Client: The target is a FeoA domain-containing protein from Proteinivoraceae: MFLSDCKRGDKVEIVDITDNWGRTVVIPFGIVKGSKVICQAVIPNGPVVIKKGQGTIALGYPLASKILVKRRWG

The starting antibody Fv, with heavy (HC) and light (LC) chains each numbered sequentially, is: VH: EVQLVESGGGLVKPGGSLKLSCAASGFTFDSYRMSWVRQTPEKRLEWVAMIRPSGGEAYYPDSVKGRFTISRDNAKNTLYLQMSSLRSEDTAMYYCARNGDYGTFDYWGQGTLVTVSA VL: DIQMTQSPASQSASLGESVTITCLASQTVRKYVAWYQQKPGKSPQLLIYAADELEDGVPSRFSGSGSGTKFSFKISSLQAEDFVSYYCQQVFKTPYTFGGGTKLEIK

Predicted complex (target, then binder):
């Protein structure tokens, strides 16, 4: 599933960032393959707000729609 | 257990319409992309529609675009395929499939047969 | 559209042998390839995802490999129930396309 598909409260792990420019944009925030994040807010066709550690990051829909994630259960 | 049960298949004439349903159970339906996949009499598999968990965006190959509409009712855990302007080449077994986290089809229903014949 | 060319279309083998099925993508699909088994009269069942990851509950005699454009699926130590049909699929880019299938037949 893509990050743009998640719901508030979803716990996910980054599997792939399918866009080269998107990968470059998110590296400074520590968002890479294997990163574990929580979806805090999802605006329909809009930004996805994720929590990584103590930090929160808002990712626009074009970028969030190109980040492949897997759900972490439990 | 994950279950997907298709219904609504049958015999229709060319130019006709048919609506398929897929009842989902055993998982959080509104958390997954869902797809329809068909298998022709020659045993070829063809993906024909996919819908986002929210129901907000759908995807189609050119072969069915404009004729088929995928939709979902998350309150009823049901996936739909509205087929219009049916052609003989649309004759197939139609499967409901769940898109797993890697985009692969990890669960399939038993299928429902659609026959388009004069 | 990305074409998936699966070979062979049919394969004969004996119990206990190993077989390899190949899929070629017309352009890179990275590792976004799945392999499915289909028994007669049944729906397809996922065996391999992400080119080489075994789906839970699938016997270890099944394996996959490859990336980019060339992908292989191998069955080691063939069992009687393995003489059925197999399909590859790319899930990198819509339309998600399948290979033409391979029917595995017992000698």
């Amino acid at each position: 599933m893509f990050l743009s598909d998640c719901k508030r409260g979803d716990k996910v792990e980054i599997v792939d960032i399918t866009d080269n420019w998107g990968r470059t944009v998110v590296i400074p925030f520590g968002i890479v393959k294997g990163s574990k994040v929580i979806c805090q807010a999802v605006i329909p066709n809009g930004p996805v707000v994720i929590k990584k550690g103590q930090g929160t990051i808002a990712l626009g829909y074009p970028l969030a729609s190109k980040i492949l994630v897997k759900r972490r259960w439990g | 257990e994950v279950q997907l049960v298709e219904s609504g298949g049958g015999l229709v004439k060319p130019g006709g319409s048919l609506k398929l349903s897929c009842a989902a159970s055993g998982f959080t339906f509104d958390s997954y992309r869902m797809s329809w996949v068909r298998q022709t009499p020659e045993k070829r598999l063809e993906w024909v529609a996919m819908i986002r968990p929210s129901g907000g965006e759908a995807y189609y190959p050119d072969s069915v675009k404009g004729r088929f509409t995928i939709s979902r009712d998350n309150a009823k855990n049901t996936l739909y395929l509205q087929m219009s302007s049916l052609r003989s080449e649309d004759t197939a077994m139609y499967y409901c499939a769940r898109n797993g986290d890697y985009g692969t089809f990890d669960y399939w229903g038993q299928g429902t047969l659609v026959t388009v014949s004069a | 559209d990305i074409q998936m060319t699966q070979s062979p279309a049919s394969q004969s083998a004996s119990l206990g042998e190993s077989v390899t099925i190949t899929c070629l993508a017309s352009q890179t699909v990275r590792k976004y390839v799945a392999w499915y088994q289909q028994k007669p009269g049944k729906s397809p069942q996922l065996l391999i995802y992400a080119a080489d990851e075994l789906e839970d509950g699938v016997p270890s005699r099944f394996s996959g490999s490859g990336s980019g454009t060339k992908f292989s699926f191998k069955i080691s130590s063939l069992q009687a129930e393995d003489f059925v049909s197999y399909y590859c699929q790319q899930v990198f880019k819509t339309p998600y396309t399948f290979g033409g299938g391979t029917k595995l037949e017992i000698k």

Consultant: All structures and binding outcomes here are computed by a model, and none is measured.

Client: HC Tyr32, in CDR-H1, rests against target Arg71. Is the Tyr32Asp mutant predicted to hold on more tightly?

Consultant: Seemingly not; its grip loosens, and the model cannot place it reliably. Aspartate offers arginine an opposite charge, but perhaps the flat ring matters more. The starting design remains the incumbent, our best so far.

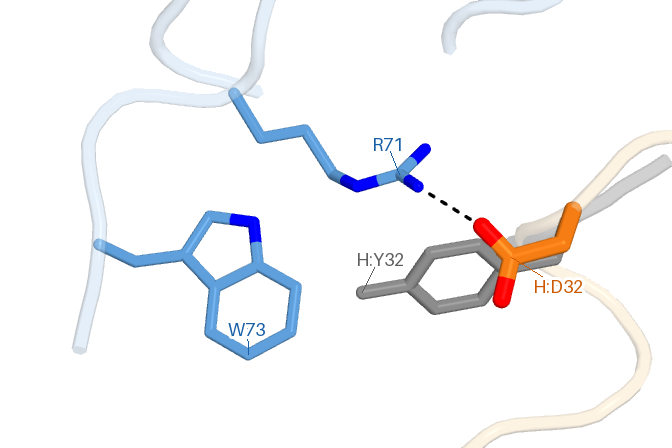
HC Tyr32Asp near target Arg71 and Trp73, with the old side chain gray, the new one orange and target residues blue. Each close-up shows one of several predicted models, with close polar atoms joined by dashes; some don't hold up in repeat predictions, and the text doesn't count them.

Client: HC Arg52, in CDR-H2, salt-bridges target Asp5 and hydrogen-bonds to Ser4's backbone. HC Tyr102, in CDR-H3, contacts target Val15. How does predicted affinity change with Arg52Val plus Tyr102Trp?

Consultant: It rises, and this becomes the incumbent. Val52 only grazes target Asp5, Trp102 covers Val15 and Leu68, and HC Asp101 leaves target Lys70. Extra hydrophobic contact may help, but neither substitution can be credited alone.

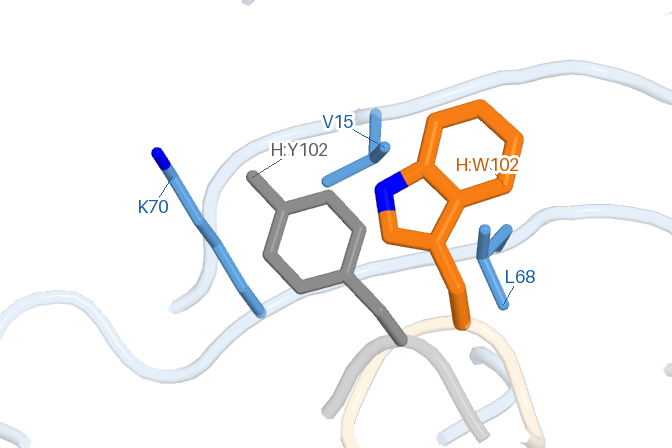
HC Tyr102Trp with target Val15, Leu68 and Lys70.

Client: HC Asp101 initially contacts target Met1, Lys70 and Arg71, but has no stable partner in the incumbent. If we make Asp101Asn, do we lose predicted affinity?

Consultant: No, it is about the same, so the incumbent stays. Asn101 also lacks a stable partner, though HC Gly56 gains a backbone hydrogen bond to target Asn45. The charge seems dispensable here when shape is preserved.

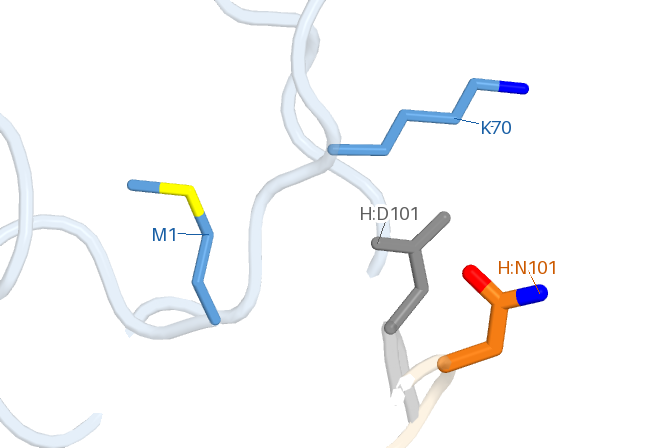
HC Asp101Asn with target Met1 and Lys70.

Client: Rate HC Asp101Gly together with LC Phe92His, whose original CDR-L3 ring lies against target Thr18: helps, hurts or neutral?

Consultant: It hurts badly in the prediction, leaving no dependable binding mode. Glycine may loosen CDR-H3, or the more polar histidine may suit Thr18 less well; this mutant cannot separate them.

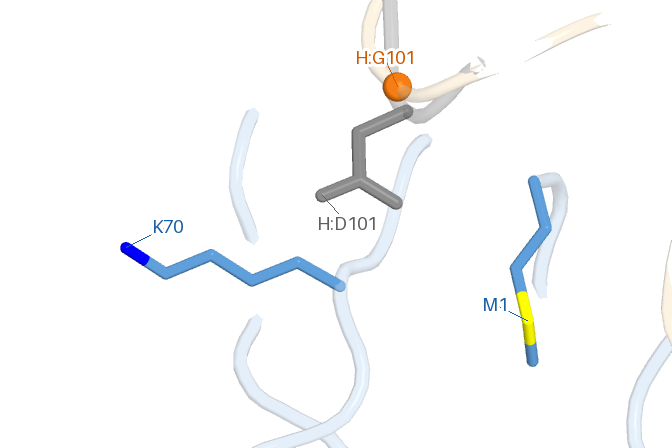
HC Asp101Gly, laid onto the earlier design's pose, with target Met1 and Lys70.

Client: Does HC Asp101Tyr, at that same partnerless position, weaken or strengthen the modelled association?

Consultant: It weakens it greatly, and the placement is uncertain. With asparagine tolerated, lost charge is an unlikely cause. The position probably needs a compact side chain.

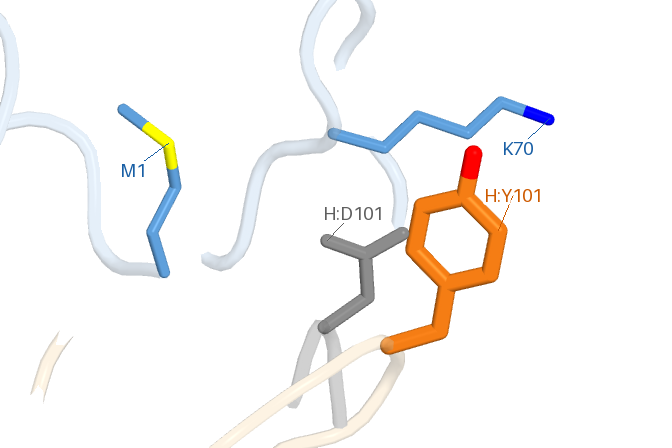
HC Asp101Tyr with target Met1 and Lys70.

Client: HC Ser54, in CDR-H2, makes no lasting contact. LC Tyr32, in CDR-L1, hydrogen-bonds to target Asp16 and also touches Thr18 and Leu68. Does the mutant with HC Ser54Arg and LC Tyr32His grip more tightly?

Consultant: Seemingly yes, by prediction, and both carry forward. Arg54 hydrogen-bonds to the target's Cys6 backbone and lies against Pro44. His32 keeps the Asp16 bond while giving up Thr18 and Leu68. Arginine's longer reach could explain the gain, though the two are not tested apart.

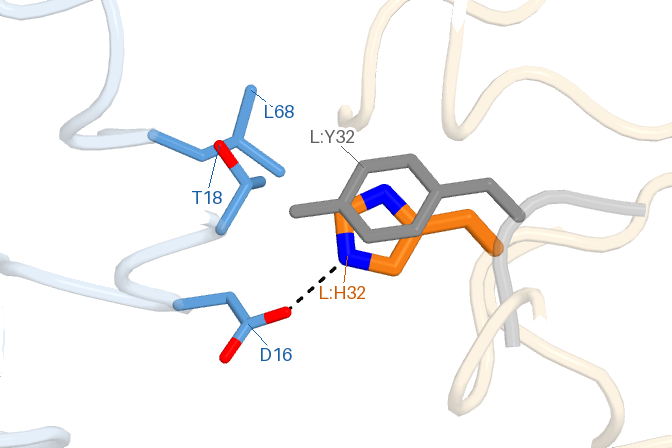
LC Tyr32His with target Asp16, Thr18 and Leu68.

Client: HC Tyr32 now just brushes target Arg71, as HC Tyr59 in CDR-H2 does target Tyr61. Describe the change in predicted affinity from HC Tyr32Asp with Tyr59Asp.

Consultant: It falls. Asp32 does form a salt bridge with Arg71, while Asp59 finds no regular partner. Either could be responsible, but Asp32 also fares worse alone, so an ion pair may not repay the cost of losing the ring and stripping water from the charges.

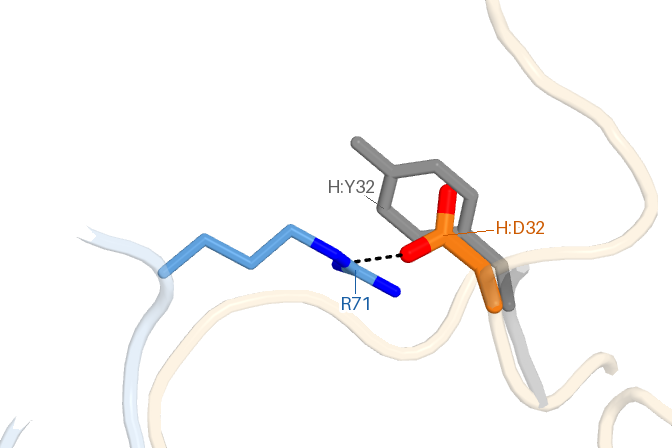
HC Tyr32Asp with target Arg71.

Client: HC Val52 hardly reaches target Asp5. If we revert it with Val52Arg, do we lose predicted affinity?

Consultant: No, it is roughly kept, and valine stays. Arg52 regains its bonds to target Ser4 and Asp5, hydrogen-bonds to Asn45 and touches Tyr61, while HC Arg54 adds a bond to Asp5's backbone. These contacts bring no evident gain, perhaps because they merely replace bonds to water.

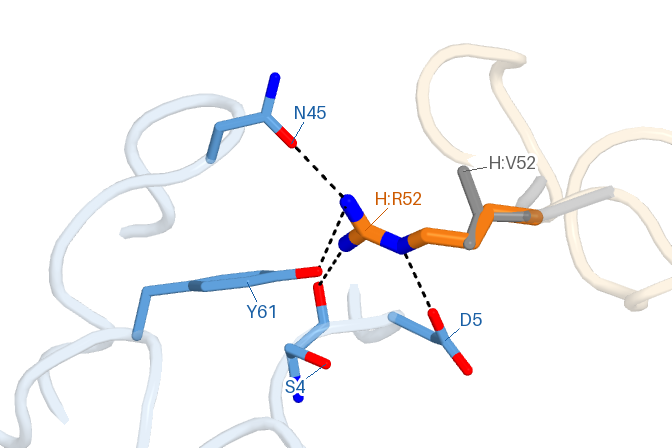
HC Val52Arg with target Ser4, Asp5, Asn45 and Tyr61.

Client: HC Arg54 engages target Cys6 and Pro44, and HC Gly100, in CDR-H3, skims target Met1. How do you rate Arg54Met with Gly100Leu?

Consultant: It hurts predicted binding severely, and no trustworthy arrangement emerges. Methionine cannot supply arginine's hydrogen bond, and leucine may crowd or reshape the loop. Either could be the cause.

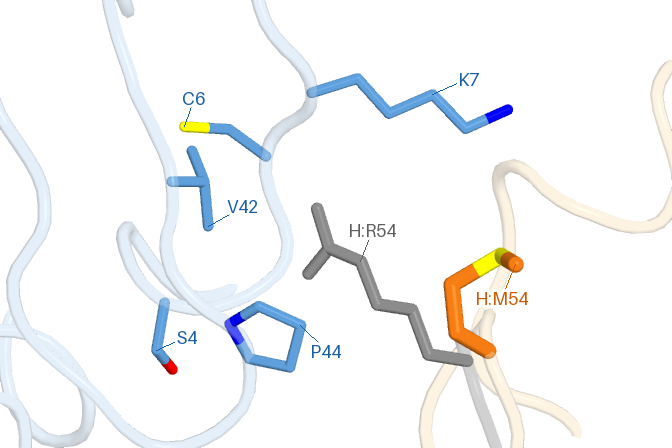
HC Arg54Met, laid onto the earlier design's pose, with target Ser4, Cys6, Lys7, Val42 and Pro44.

Client: HC Asp30, in CDR-H1, salt-bridges target Lys7. Does Asp30Trp, paired with Arg54Asn at the Cys6 and Pro44 contact, weaken or strengthen the computed association?

Consultant: It weakens it sharply. Trp30 leans on Lys7 without pairing its charge, and Asn54 scarcely reaches Pro44. HC Ser31 also loses its hydrogen bond to Lys7, and HC Trp102 its contact with target Asp16. Losing several neighbouring polar links probably explains it, though the blame cannot be divided.

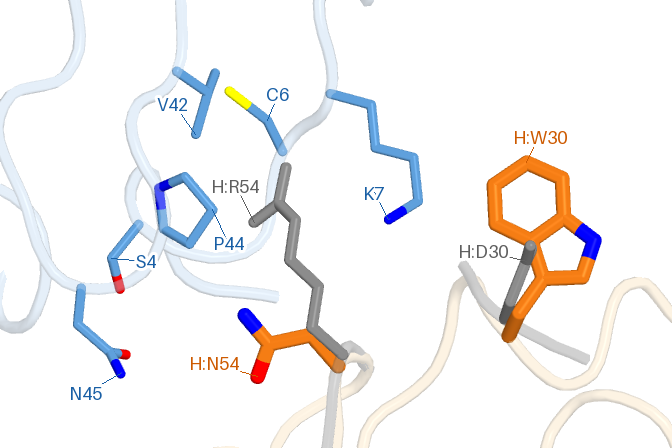
HC Arg54Asn and Asp30Trp with target Ser4, Cys6, Lys7, Val42, Pro44 and Asn45.

Client: LC Arg30, in CDR-L1, salt-bridges target Asp16 but sits near the like charge of target Arg23. Is Arg30Ile expected to hold on more tightly?

Consultant: Seemingly not; its grip loosens drastically, and the model settles on no clear complex. Isoleucine removes both the attraction and the repulsion, so the Asp16 bridge appears to matter much more.

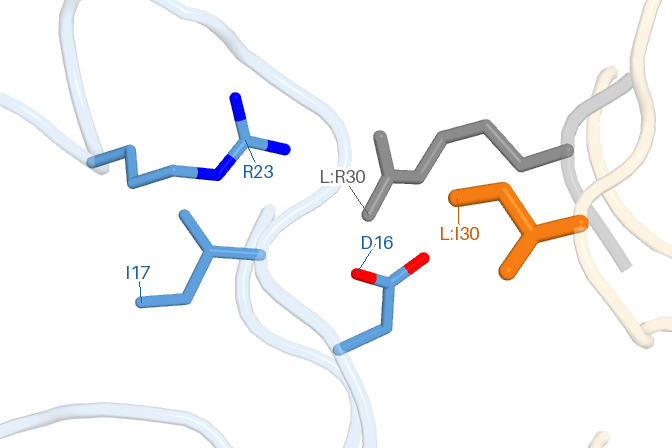
LC Arg30Ile with target Asp16, Ile17 and Arg23.

Client: HC Pro53, in CDR-H2, sits against target Asp5. What does Pro53Arg do to predicted affinity?

Consultant: It falls steeply. Arg53 hydrogen-bonds to the target's Asp5 backbone and salt-bridges Asp10, but it also presses against Lys7 and approaches Arg71, both positive. HC Ser31 loses its Lys7 bond. Repulsion, and perhaps the loss of proline's rigidity, likely outweighs the new bonds.

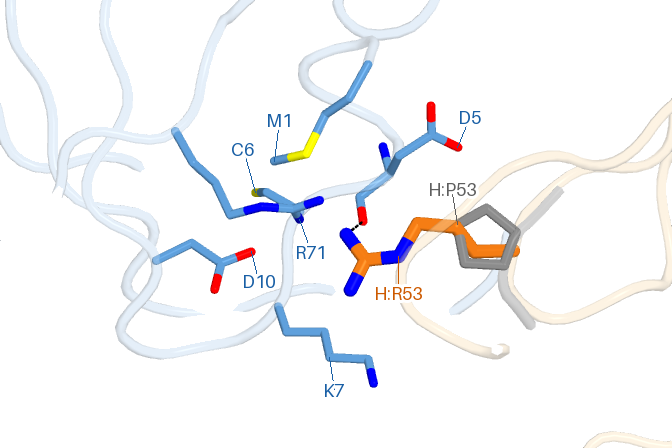
HC Pro53Arg with target Met1, Asp5, Cys6, Lys7, Asp10 and Arg71.

Client: HC Arg33, in CDR-H1, lies against target Phe2 and salt-bridges Asp5, while HC Tyr59 lightly touches target Tyr61. With Arg33Gly and Tyr59Val, do we lose predicted affinity?

Consultant: Yes, a great deal, and the docking becomes unreliable. Glycine can provide neither of arginine's interactions, making it the likelier cause, but Val59 may contribute.

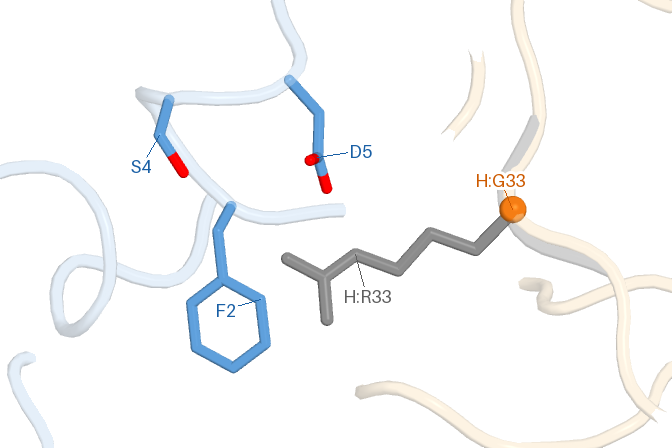
HC Arg33Gly, laid onto the earlier design's pose, with target Phe2, Ser4 and Asp5.

Client: HC Gly103, in CDR-H3, has no consistent contact with the target. Would Gly103Gln help, hurt or be neutral?

Consultant: It helps predicted binding and joins the incumbent. Gln103 settles against target Phe2, plausibly filling space that glycine leaves empty beside the ring.

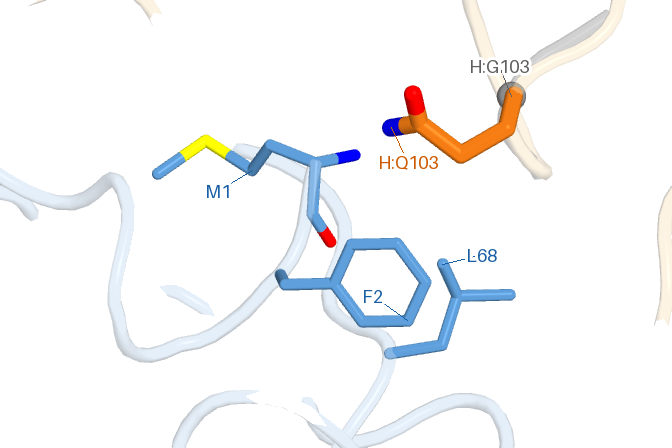
HC Gly103Gln with target Met1, Phe2 and Leu68.

Client: HC Tyr32 still makes only light contact with target Arg71. Does Tyr32Phe weaken or strengthen the modelled association?

Consultant: It does neither appreciably, so tyrosine stays. Phe32 brushes Arg71 in the same way. Taken with the aspartate mutants, this suggests that the ring matters and its hydroxyl does not.

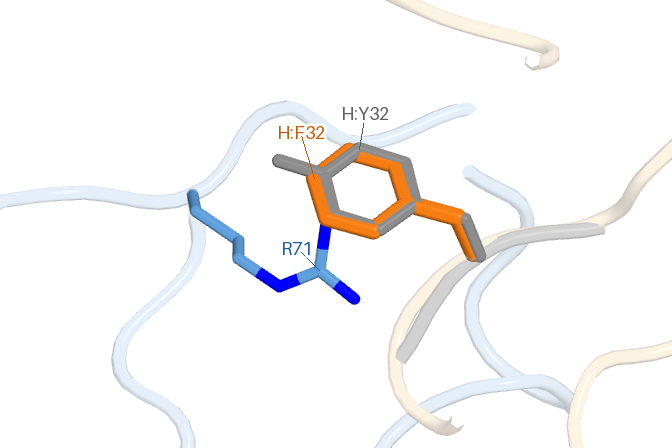
HC Tyr32Phe with target Arg71.

Client: HC Asp30 pairs with target Lys7, and HC Gly100 sits at the edge of target Met1. Does Asp30Gln with Gly100Leu give a tighter predicted grip?

Consultant: Seemingly not; it is far looser, with no convincing fit. Neutral glutamine cannot form the salt bridge, and leucine may again strain CDR-H3. Both positions fare badly whenever changed, but neither is changed alone.

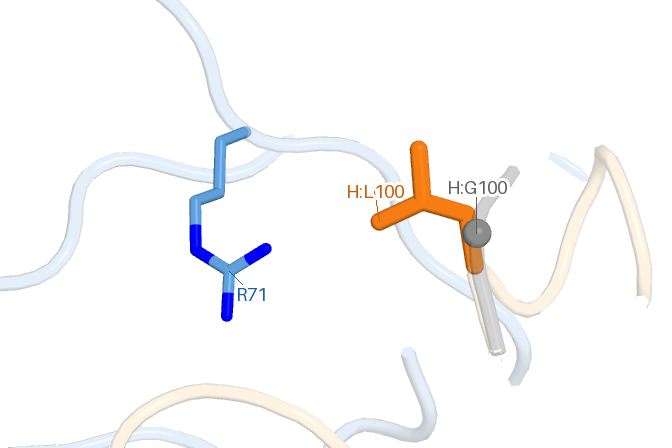
HC Gly100Leu, laid onto the earlier design's pose, with target Arg71.

Client: HC Trp102 spans target Val15, Asp16 and Leu68. Describe the change in predicted affinity from reverting it with Trp102Tyr.

Consultant: It rises, giving a new incumbent. Tyr102 contacts target Val15 and Lys70, and LC Arg30 now nestles against Asp16. The smaller ring may fit better among the substitutions made since. The contacts leave the earlier gain from Arg52Val with Tyr102Trp unexplained, as neither proves advantageous when reverted singly in these later designs.

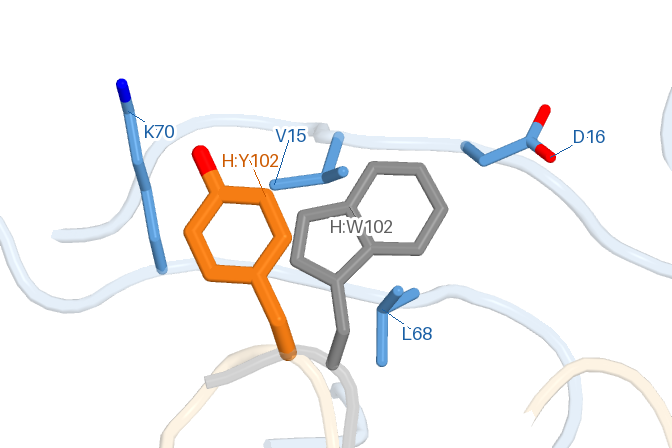
HC Trp102Tyr with target Val15, Asp16, Leu68 and Lys70.

Client: Which design is best overall?

Consultant: That last mutant, which carries HC Arg52Val, Ser54Arg and Gly103Gln with LC Tyr32His. It is predicted to bind far better than the start, with a confidently modelled interface: VH: EVQLVESGGGLVKPGGSLKLSCAASGFTFDSYRMSWVRQTPEKRLEWVAMIVPRGGEAYYPDSVKGRFTISRDNAKNTLYLQMSSLRSEDTAMYYCARNGDYQTFDYWGQGTLVTVSA VL: DIQMTQSPASQSASLGESVTITCLASQTVRKHVAWYQQKPGKSPQLLIYAADELEDGVPSRFSGSGSGTKFSFKISSLQAEDFVSYYCQQVFKTPYTFGGGTKLEIK

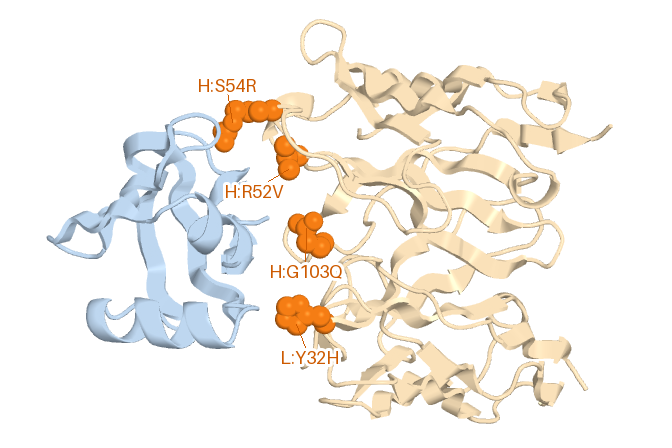
The whole final complex, with the target pale blue, the binder pale orange and side chains that differ from the start as orange spheres.

Client: What does this target want from a binder?

Consultant: The predictions favor matched charges and compact, well-fitting side chains. Target Asp16 wants LC Arg30, with a hydrogen-bonding ring at LC 32 alongside. Target Asp5 pairs with HC Arg33, and Lys7 with HC Asp30 and Ser31, though evidence for Arg33 and Asp30 comes from double mutants. Target Arg71 suits an aromatic ring at HC 32 and a small polar residue at HC 101, where aspartate salt-bridges it in the final model.

They also favor HC Gln103 against target Phe2 and, in this design, tyrosine over tryptophan at HC 102 beside Val15. HC 52 accepts valine or arginine. HC Arg54 looks worth keeping, but it is never tested alone and has no steady contact in the final model.

Avoid aspartate at HC 32, arginine in place of HC Pro53, a bulky ring at HC 101 and an uncharged hydrophobe at LC 30, and be wary of enlarging HC Gly100. Extra polar contacts do not by themselves ensure better predicted binding.